The target is a PPOX class F420-dependent oxidoreductase from Nocardioides zeae, or possibly one domain of it. Its binding site combines a helical stretch rich in leucine and arginine with neighbouring strands and loops bearing aromatic and basic side chains. The binder is a 91-residue minibinder with three helices. All structures and binding outcomes here are computational predictions, plausible estimates rather than measured results.

Target sequence: MAPTTPASPPVADEKYVVLTTFTKDGRPKPTPVWIVPFEGAAAVWTVRDSWKVKRVRASGRVQVQGSDVRGKRTHGPTYAGVGRLLDDETSARVAREVVRKYGLFGRLTVLGSRLRRGGAGTVGILLEVERAEG

Starting binder sequence: SEIEDAEDLEDLIERLFADDLREVFELEERGEKGEEARRALGEMVEAIFEAMLAFLQQLAENSTNPKEKREIEELIEEIRAMMNIFDASDD

Predicted starting complex, target first:
């Protein structure tokens, strides 16, 4: 697709989304997160030592939908697909996209997290998702 | 009616804390090494977030416009989420 890069899904432009990951027995665990467009897909940047990361590592199954900041009210279509944990270099590029999208608050948040948790304490999750058919 | 949308509040916070934000980012760019320097910078970041929350909480208490109050309370929630880095909710 040299003349056009696939566009990121529209959900990547949401200010907040609910990222749903799943337990081993298939129960949904929704978590509000920031999201960014990333390399024709979407990505989130998060704490490595977290349940959402453990679930993505175990199964990779994810859903994502636009939401308010608390993840209590959702809007727009649900996207479903696969989440993949990114290596450190790629995760740093996701963090740069967080700073680009969320401005000074994003930069302060990325800095604060890295200072509190160390450089390896955070990770990017690539979201290869499509609008779920109803 | 309303003059105080979320962008106005975010702009106000950025202006009020501009010097503190600049100092933090300048210290980050200098790249001083060592656990003590890293801890000190982390405390500055946390103090900035806490000061932003304190200011906004006071602003919400003094607001007499329900729509303005709701916008302030939403920004408070956003900053709390930033402090938690949007990580997992309690499971």
């Amino acid at each position: 697709m040299a003349p056009t890069t696939p566009a990121s899904p529209p959900v990547a432009d949401e200010k907040y989304v609910v990222l749903t990951t799943f337990t081993k027995d298939g129960r949904p665990k929704p978590t509000p997160v920031w999201i960014v467009p990333f390399e024709g897909a979407a990505a989130v940047w998060t704490v490595r030592d977290s349940w959402k990361v453990k679930r993505v590592r175990a199964s990779g199954r994810v859903q994502v939908q636009g939401s308010d900041v608390r993840g209590k009210r959702t809007h727009g279509p649900t996207y479903a697909g696969v989440g993949r944990l990114l290596d450190d270099e790629t995760s740093a590029r996701v963090a740069r996209e967080v700073v680009r999208k969320y401005g000074l608050f994003g930069r302060l948040t990325v800095l604060g997290s890295r200072l509190r948790r160390g450089g390896a304490g955070t990770v990017g999750i690539l979201l290869e998702v499509e609008r779920a058919e109803g | 009616s309303e003059i105080e949308d979320a962008e106005d509040l975010e702009d106000l916070i950025e202006r009020l804390f501009a010097d503190d934000l600049r100092e933090v980012f300048e210290l980050e760019e200098r790249g001083e090494k060592g656990e003590e320097a890293r801890r000190a910078l982390g405390e500055m970041v946390e103090a900035i977030f806490e000061a932003m929350l304190a200011f906004l909480q006071q602003l919400a208490e003094n607001s007499t416009n329900p729509k303005e109050k709701r916008e302030i309370e939403e920004l408070i929630e956003e900053i709390r989420a930033m402090m938690n880095i949007f990580d997992a909710s309690d499971d």

Initially, binder helices 1 and 2 lie along the target's helical stretch from L104 to L115, while helix 3 reaches toward target Y16, W34, W45 and R70. Each variant is built on the current lead, at first the starting design, and compared with it.

## Variant 1: F25->Y/R38->F/E78->D

F25->Y/R38->F/E78->D in the binder is expected to lower affinity sharply. Originally, binder F25 rests against target R107, L108 and L111, R38 meets target L115, and E78 forms a salt bridge with target K15 and a hydrogen bond with Y16. The shorter aspartate might not reach those partners, but the variant cannot be placed reliably, so the cause is unresolved.

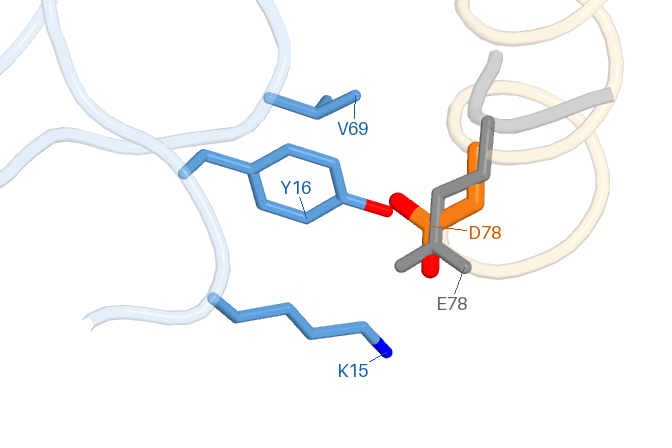
E78->D near target K15, Y16 and V69, with the old side chain gray, the new one orange and target residues blue. The close-ups each come from a single predicted structure, whose polar contacts are dashed; a bond that most other predictions lack is treated as absent in the text.

## Variant 2: V45->I/F86->V/A88->E

With V45->I/F86->V/A88->E, predicted affinity weakens greatly. Binder V45, on helix 2, sits against target L108 and L111, where isoleucine's extra carbon could cause crowding. F86 and A88 have no consistent target partner to lose. No dependable binding arrangement emerges, leaving crowding a conjecture.

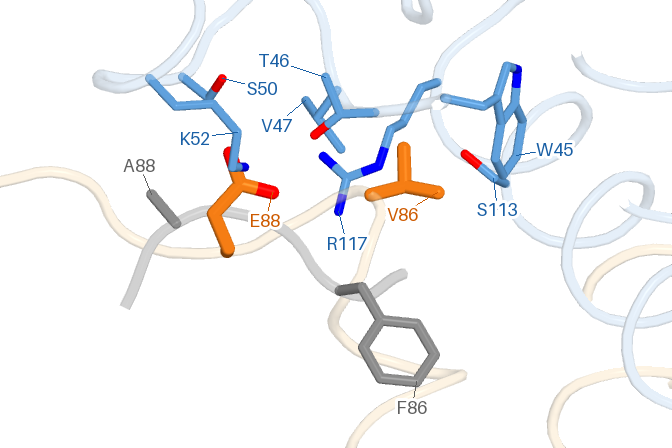
F86->V/A88->E overlaid on the earlier design's pose, near target W45, V47, K52 and R117.

## Variant 3: F25->L/R38->K/E77->Q

For the F25->L/R38->K/E77->Q variant, the interface is modelled to bind far worse. Leucine offers less surface than the ring at binder position 25, lysine keeps the charge at 38, and glutamine removes the charge that pairs binder E77 with target R70. The variant's position is too uncertain to show which change matters.

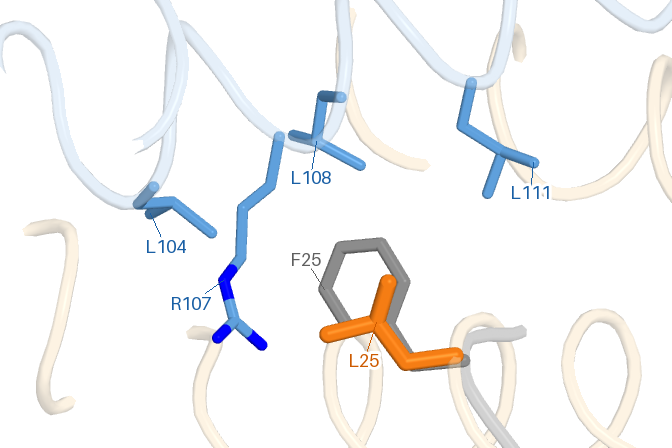
F25->L beside target L104, R107, L108 and L111.

## Variant 4: E78->G/I79->T

The E78->G/I79->T variant is predicted to bind less strongly than the current lead. Glycine removes the binder side chain that engages target K15 and Y16. Its neighbour I79 makes no regular target contact, although threonine there could destabilise helix 3. Again, there is no trustworthy placement from which to read new contacts.

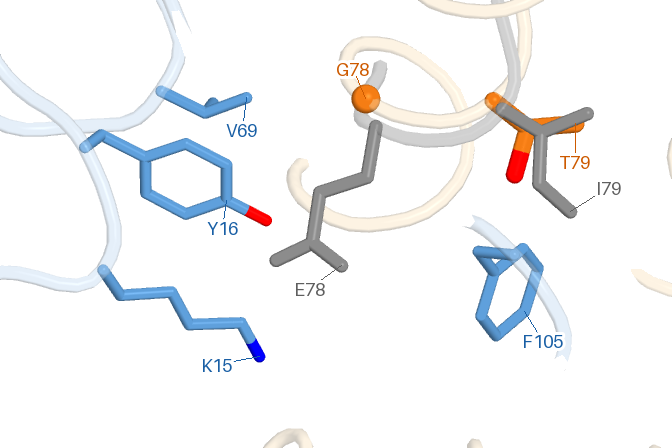
E78->G/I79->T near target K15, Y16, V69 and F105.

## Variant 5: R38->Q/E43->G/E77->D

Computed binding by the R38->Q/E43->G/E77->D variant surpasses that of the current lead, and all three swaps are carried forward. Binder D77 keeps the salt bridge with target R70 and now lies against V69. Q38 still meets target L115 while shedding a positive charge, which may suit this arginine-rich surface, and position 43 remains outside the interface. Binder L21 also reaches target L104, and the F86 backbone hydrogen-bonds to target R117. No swap can be credited individually.

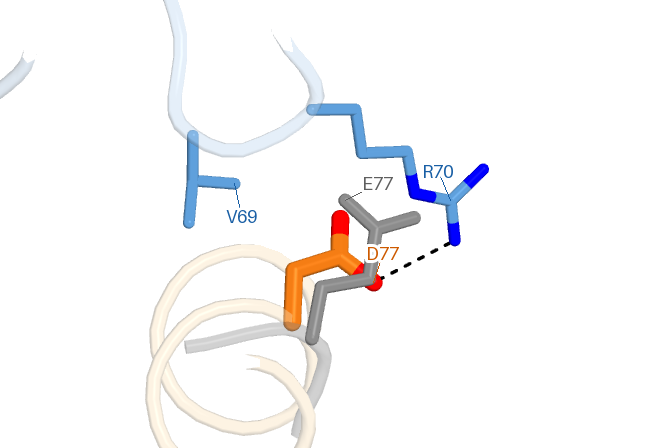
E77->D beside target V69 and R70.

## Variant 6: F25->M/F49->M/E78->Q

F25->M/F49->M/E78->Q is expected to lower affinity. Binder F25 spans target L104, R107, L108 and L111, whereas methionine keeps only R107, and M49 loses target L108. Q78 retains the hydrogen bond to target Y16 and touches W34, but forfeits the K15 salt bridge. Binder E28 and E29 also release target R107. Flexible methionines plausibly cover the leucine patch less well than rings do.

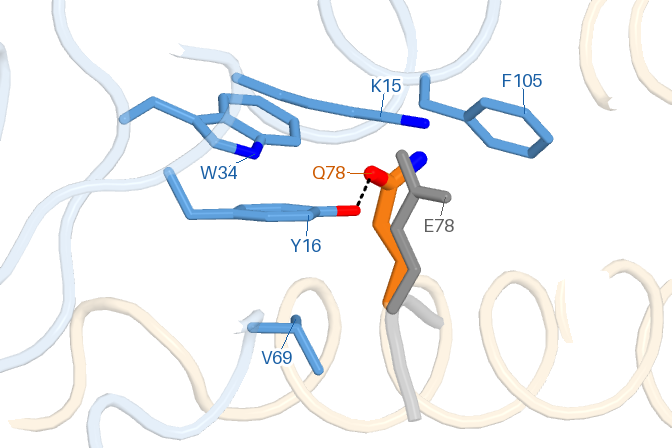
E78->Q among target K15, Y16, W34, V69 and F105.

## Variant 7: E78->G/A81->F

The pair E78->G/A81->F greatly improves predicted affinity, giving a new current lead. Binder A81 only grazes target V69, but phenylalanine settles among target Y16, P32, V33, W34 and V69. G78 gives up the polar bonds to target K15 and Y16, while binder D91 gains contact with target K52. Burying a ring in this hydrophobic hollow probably outweighs the lost bonds. Glycine, one helical turn away, may make room for it, though the swaps are not separated.

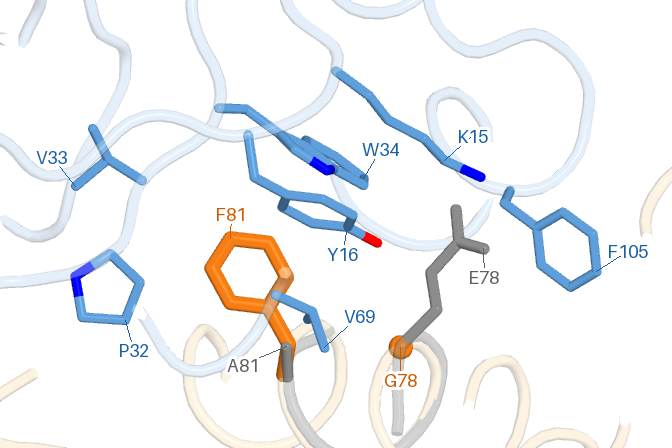
E78->G/A81->F with target K15, Y16, P32, V33, W34 and V69.

## Variant 8: S89->L

For the S89->L variant, the interface is modelled to bind about as well as before, and the swap is not retained. Binder S89, in the terminal loop, only brushes target D49, S50 and W51, and leucine finds no lasting partner. Binder F86 leaves target T109 and D91 leaves K52 at no evident cost. A hydrophobic side chain seems to add little where it is not buried.

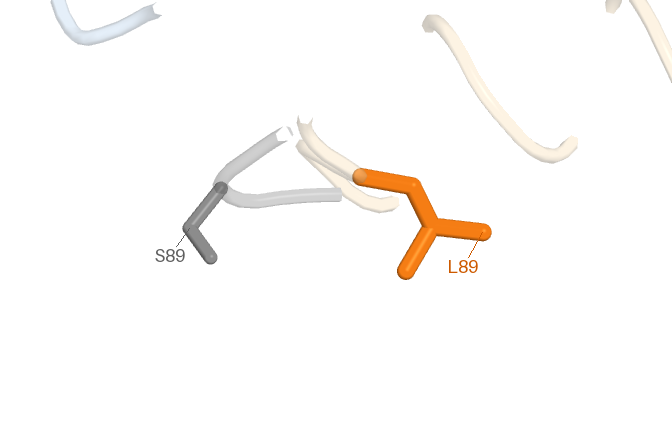
S89->L with the old binder overlaid on the new pose and no target residue near enough to draw.

## Variant 9: M82->A

The M82->A variant is predicted to bind much less strongly than the current lead. From helix 3, binder M82 links target W34 with F105 and T109, whereas alanine reaches only W34. Binder I79 picks up target F105, but E10 loses its salt bridge with target K15. This lone swap suggests that a long nonpolar side chain is needed to fill the space between the target's strands and helix.

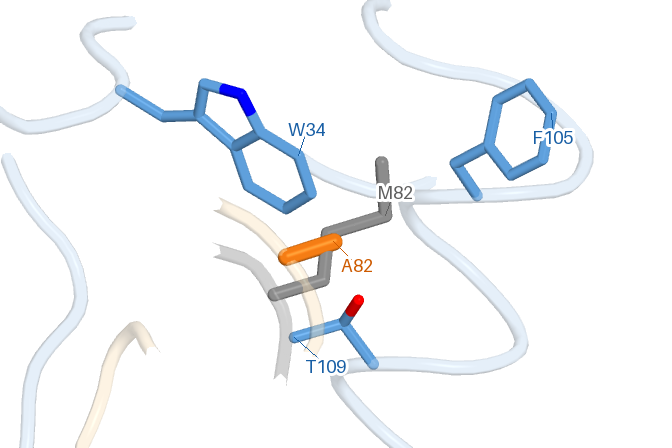
M82->A beside target W34, F105 and T109.

## Variant 10: F25->E/F49->P/D91->H

Computed binding by the F25->E/F49->P/D91->H variant trails that of the current lead. Binder E25 forms a salt bridge with target R107 but abandons the surrounding leucines, and E28 and E29 lose their own bridges to that arginine. P49 still touches target L108, although proline tends to distort helices. H91 exchanges a salt bridge with target K52 for a glancing contact with W51. Any of these could contribute.

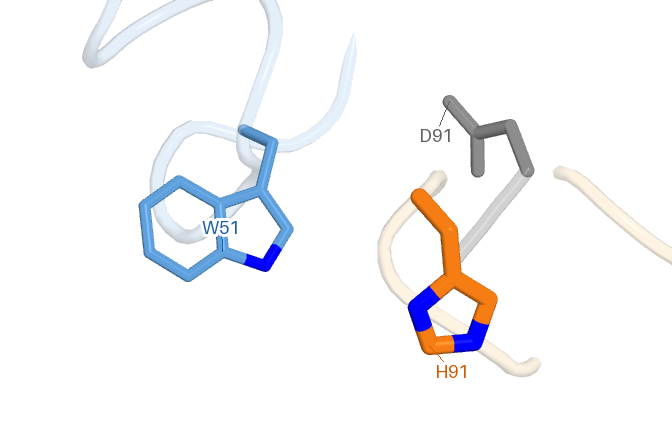
D91->H near target W51, with the old binder overlaid on the new pose.

## Variant 11: I85->F

I85->F is expected to raise affinity and joins the current lead. Binder I85 contacts target W45 and T109. Phenylalanine keeps both, extends along the strand to T46 and V47, and preserves the backbone hydrogen bond to target R117. Binder I79 gains target F105 and the N84 backbone bonds to R117, while D91 leaves K52. The broader ring appears to cover the strand surface more completely.

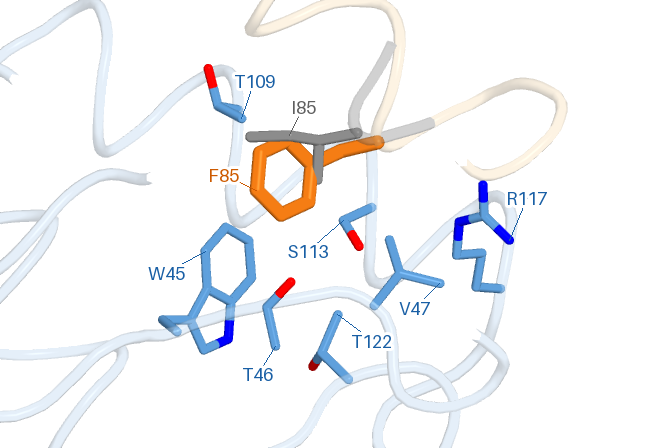
I85->F among target W45, T46, V47, T109 and R117.

## Variant 12: N84->A

N84->A leaves predicted affinity essentially as it is, so the current lead keeps asparagine. This helix 3 residue bonds to target R117 through its backbone, and alanine does the same. An interaction carried by the main chain evidently asks little of the side chain.

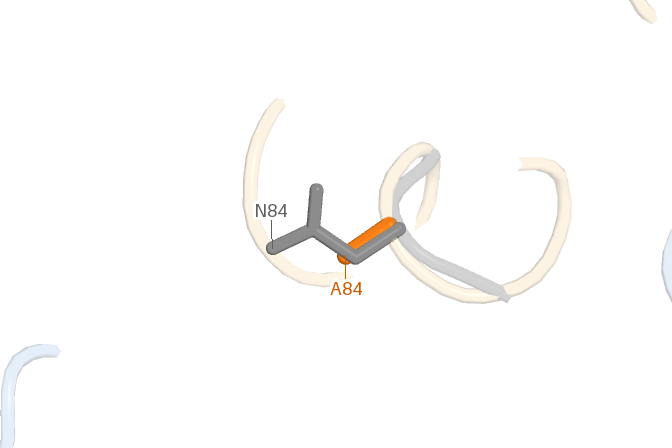
N84->A, with no target residue close enough to draw.

## Variant 13: F25->Y/S89->L

For the F25->Y/S89->L variant, the interface is modelled to bind worse. Binder Y25 keeps target R107 but loses L104, L108 and L111, while L89 gives up only marginal contacts. Since S89->L alone is neutral on an earlier lead, suspicion falls on tyrosine, whose hydroxyl may sit poorly among leucines.

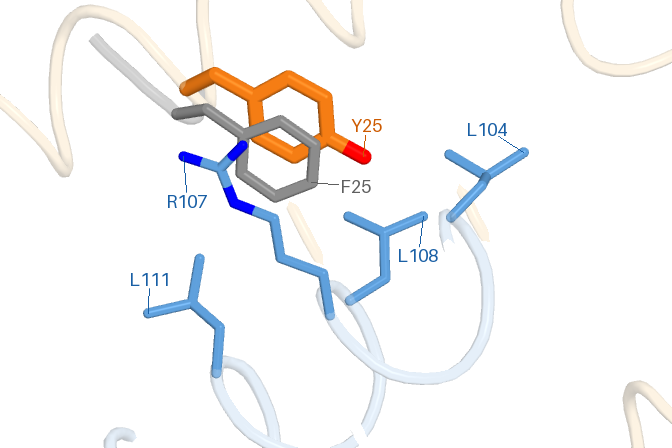
F25->Y beside target L104, R107, L108 and L111.

## Variant 14: F81->W/F85->L/D87->N

The F81->W/F85->L/D87->N variant is predicted to bind far less strongly than the current lead. Binder W81 hydrogen-bonds to the backbone of target P32 and keeps V33 and W34, but loses Y16 and V69. L85 retreats from target T46 and V47, and N87 bonds to target R116 in place of R117. Tryptophan may fit its hollow awkwardly while leucine leaves the strand undercovered, but their shares are unknown.

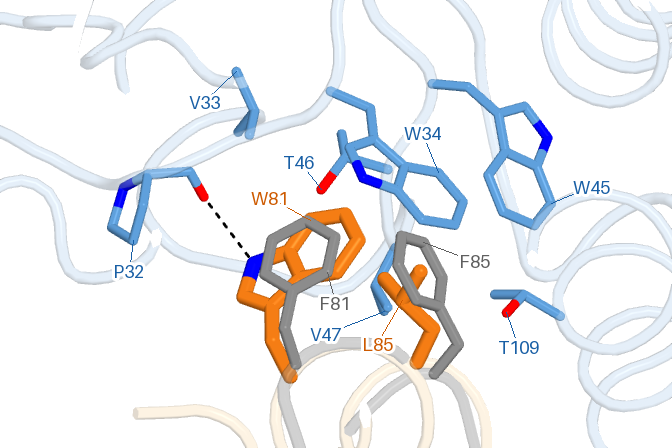
F81->W/F85->L with target P32, V33, W34, W45, T46, V47 and T109.

## Variant 15: F85->R/F86->Y/D90->F

Computed binding by the F85->R/F86->Y/D90->F variant falls far behind that of the current lead. Binder R85 leaves the target's W45 strand for G112, S113 and R116, gaining a hydrogen bond to the G112 backbone but bringing like charges together. Y86 loses target G112 and S113, and F90 loses the salt bridge with target K52. Lost hydrophobic cover and less favourable electrostatics probably act together.

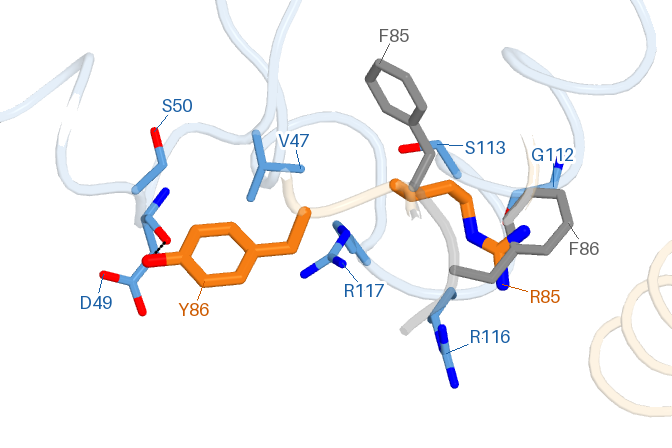
F85->R/F86->Y near target V47, G112, S113, R116 and R117.

## Variant 16: F49->Y/M82->R

F49->Y/M82->R is expected to lower affinity substantially. Binder Y49 stays against target L108 and hydrogen-bonds to the T109 backbone. R82, like alanine before it, keeps only target W34, losing F105 and T109, and nearby binder F81 slips off target Y16 and V33. A charge in this nonpolar space is the likelier problem, although tyrosine may contribute.

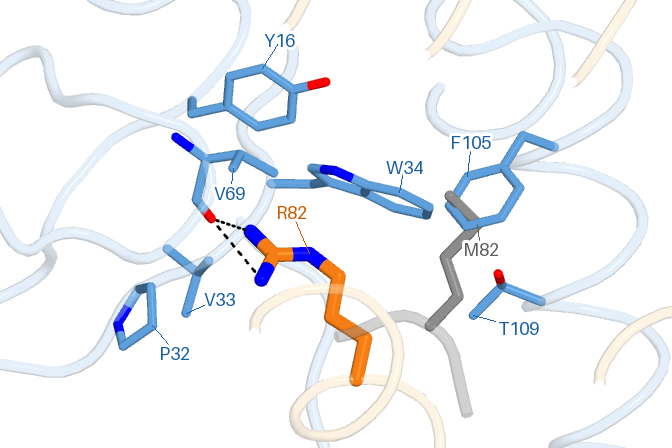
M82->R among target Y16, W34, F105 and T109.

## Variant 17: D77->E/F81->D

D77->E/F81->D weakens predicted affinity severely. Binder E77 still touches target R70 but loses the salt bridge and the V69 contact. D81 vacates the hollow lined by target Y16, V33 and W34, hardly reaching V69, and binder F85 loses target V47. A small, charged carboxylate seems a poor substitute for a buried ring, though its effect is not isolated.

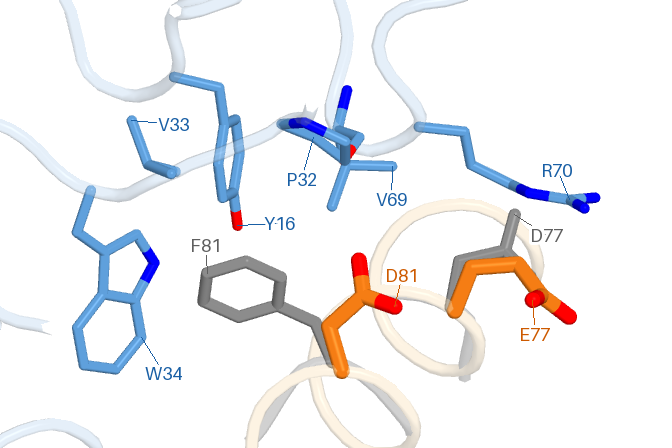
D77->E/F81->D near target Y16, V33, W34, V69 and R70.

## Variant 18: F25->Y

For the F25->Y variant, the interface is modelled to bind worse. Binder Y25 retains target L104 and R107 but loses L108 and L111. Elsewhere, binder I13 leaves target F105, F85 leaves V47, and binder R80 approaches the like-charged target R70. With no accompanying swap, the loss traces to the added hydroxyl, which presumably draws the ring away from the leucines.

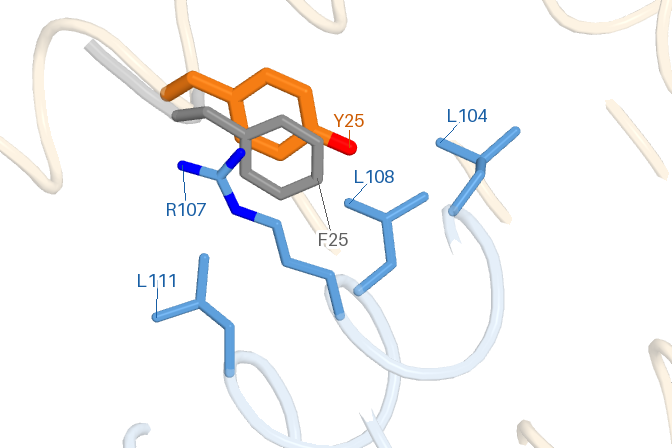
F25->Y with target L104, R107, L108 and L111.

## What the target asks of a binder

The best design overall is variant 11, which carries R38->Q/E43->G/E77->D/E78->G/A81->F/I85->F. It is predicted to bind far better than the starting design, with a confidently modelled interface.

Final binder sequence: SEIEDAEDLEDLIERLFADDLREVFELEERGEKGEEAQRALGGMVEAIFEAMLAFLQQLAENSTNPKEKREIEELIDGIRFMMNFFDASDD

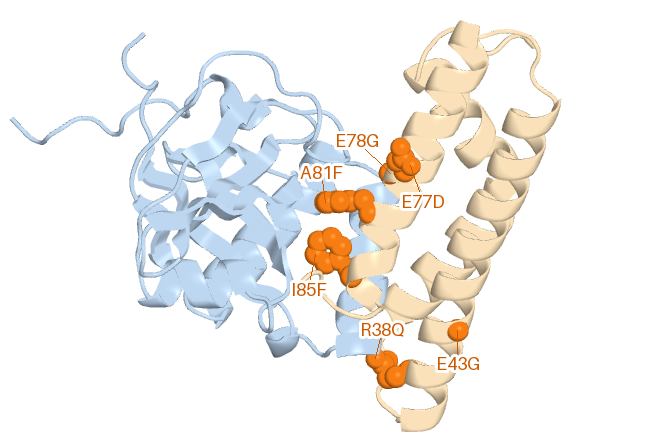
The final complex, with the target pale blue, the binder pale orange and side chains that differ from the start shown as orange spheres.

The predictions favor a hydrophobic ridge on binder helix 3: phenylalanine at 81 for the hollow around target Y16, V33, W34 and V69, methionine at 82 between target W34, F105 and T109, and phenylalanine at 85 over target W45 to V47. They also favor phenylalanine at binder position 25, against the target's helical leucines. Binder V45 and F49 extend that cover, although neither is tested alone.

Around this core, the preferred design sets acidic residues against the target's basic ones: binder E10 with K15, E28 and E29 with R107, E46 with R116, D77 with R70 and D90 with K52. Not every such pair appears necessary, since binder E78 can give way to glycine when F81 arrives. Binder positions 84 and 89 tolerate the swaps tried, without predicted gain.

The predictions argue against shortening binder M82, adding a hydroxyl to F25 and, on evidence from combined swaps, placing charges at 25, 81, 82 or 85. A new hydrogen bond or salt bridge does not appear to rescue a variant that gives up this hydrophobic fit.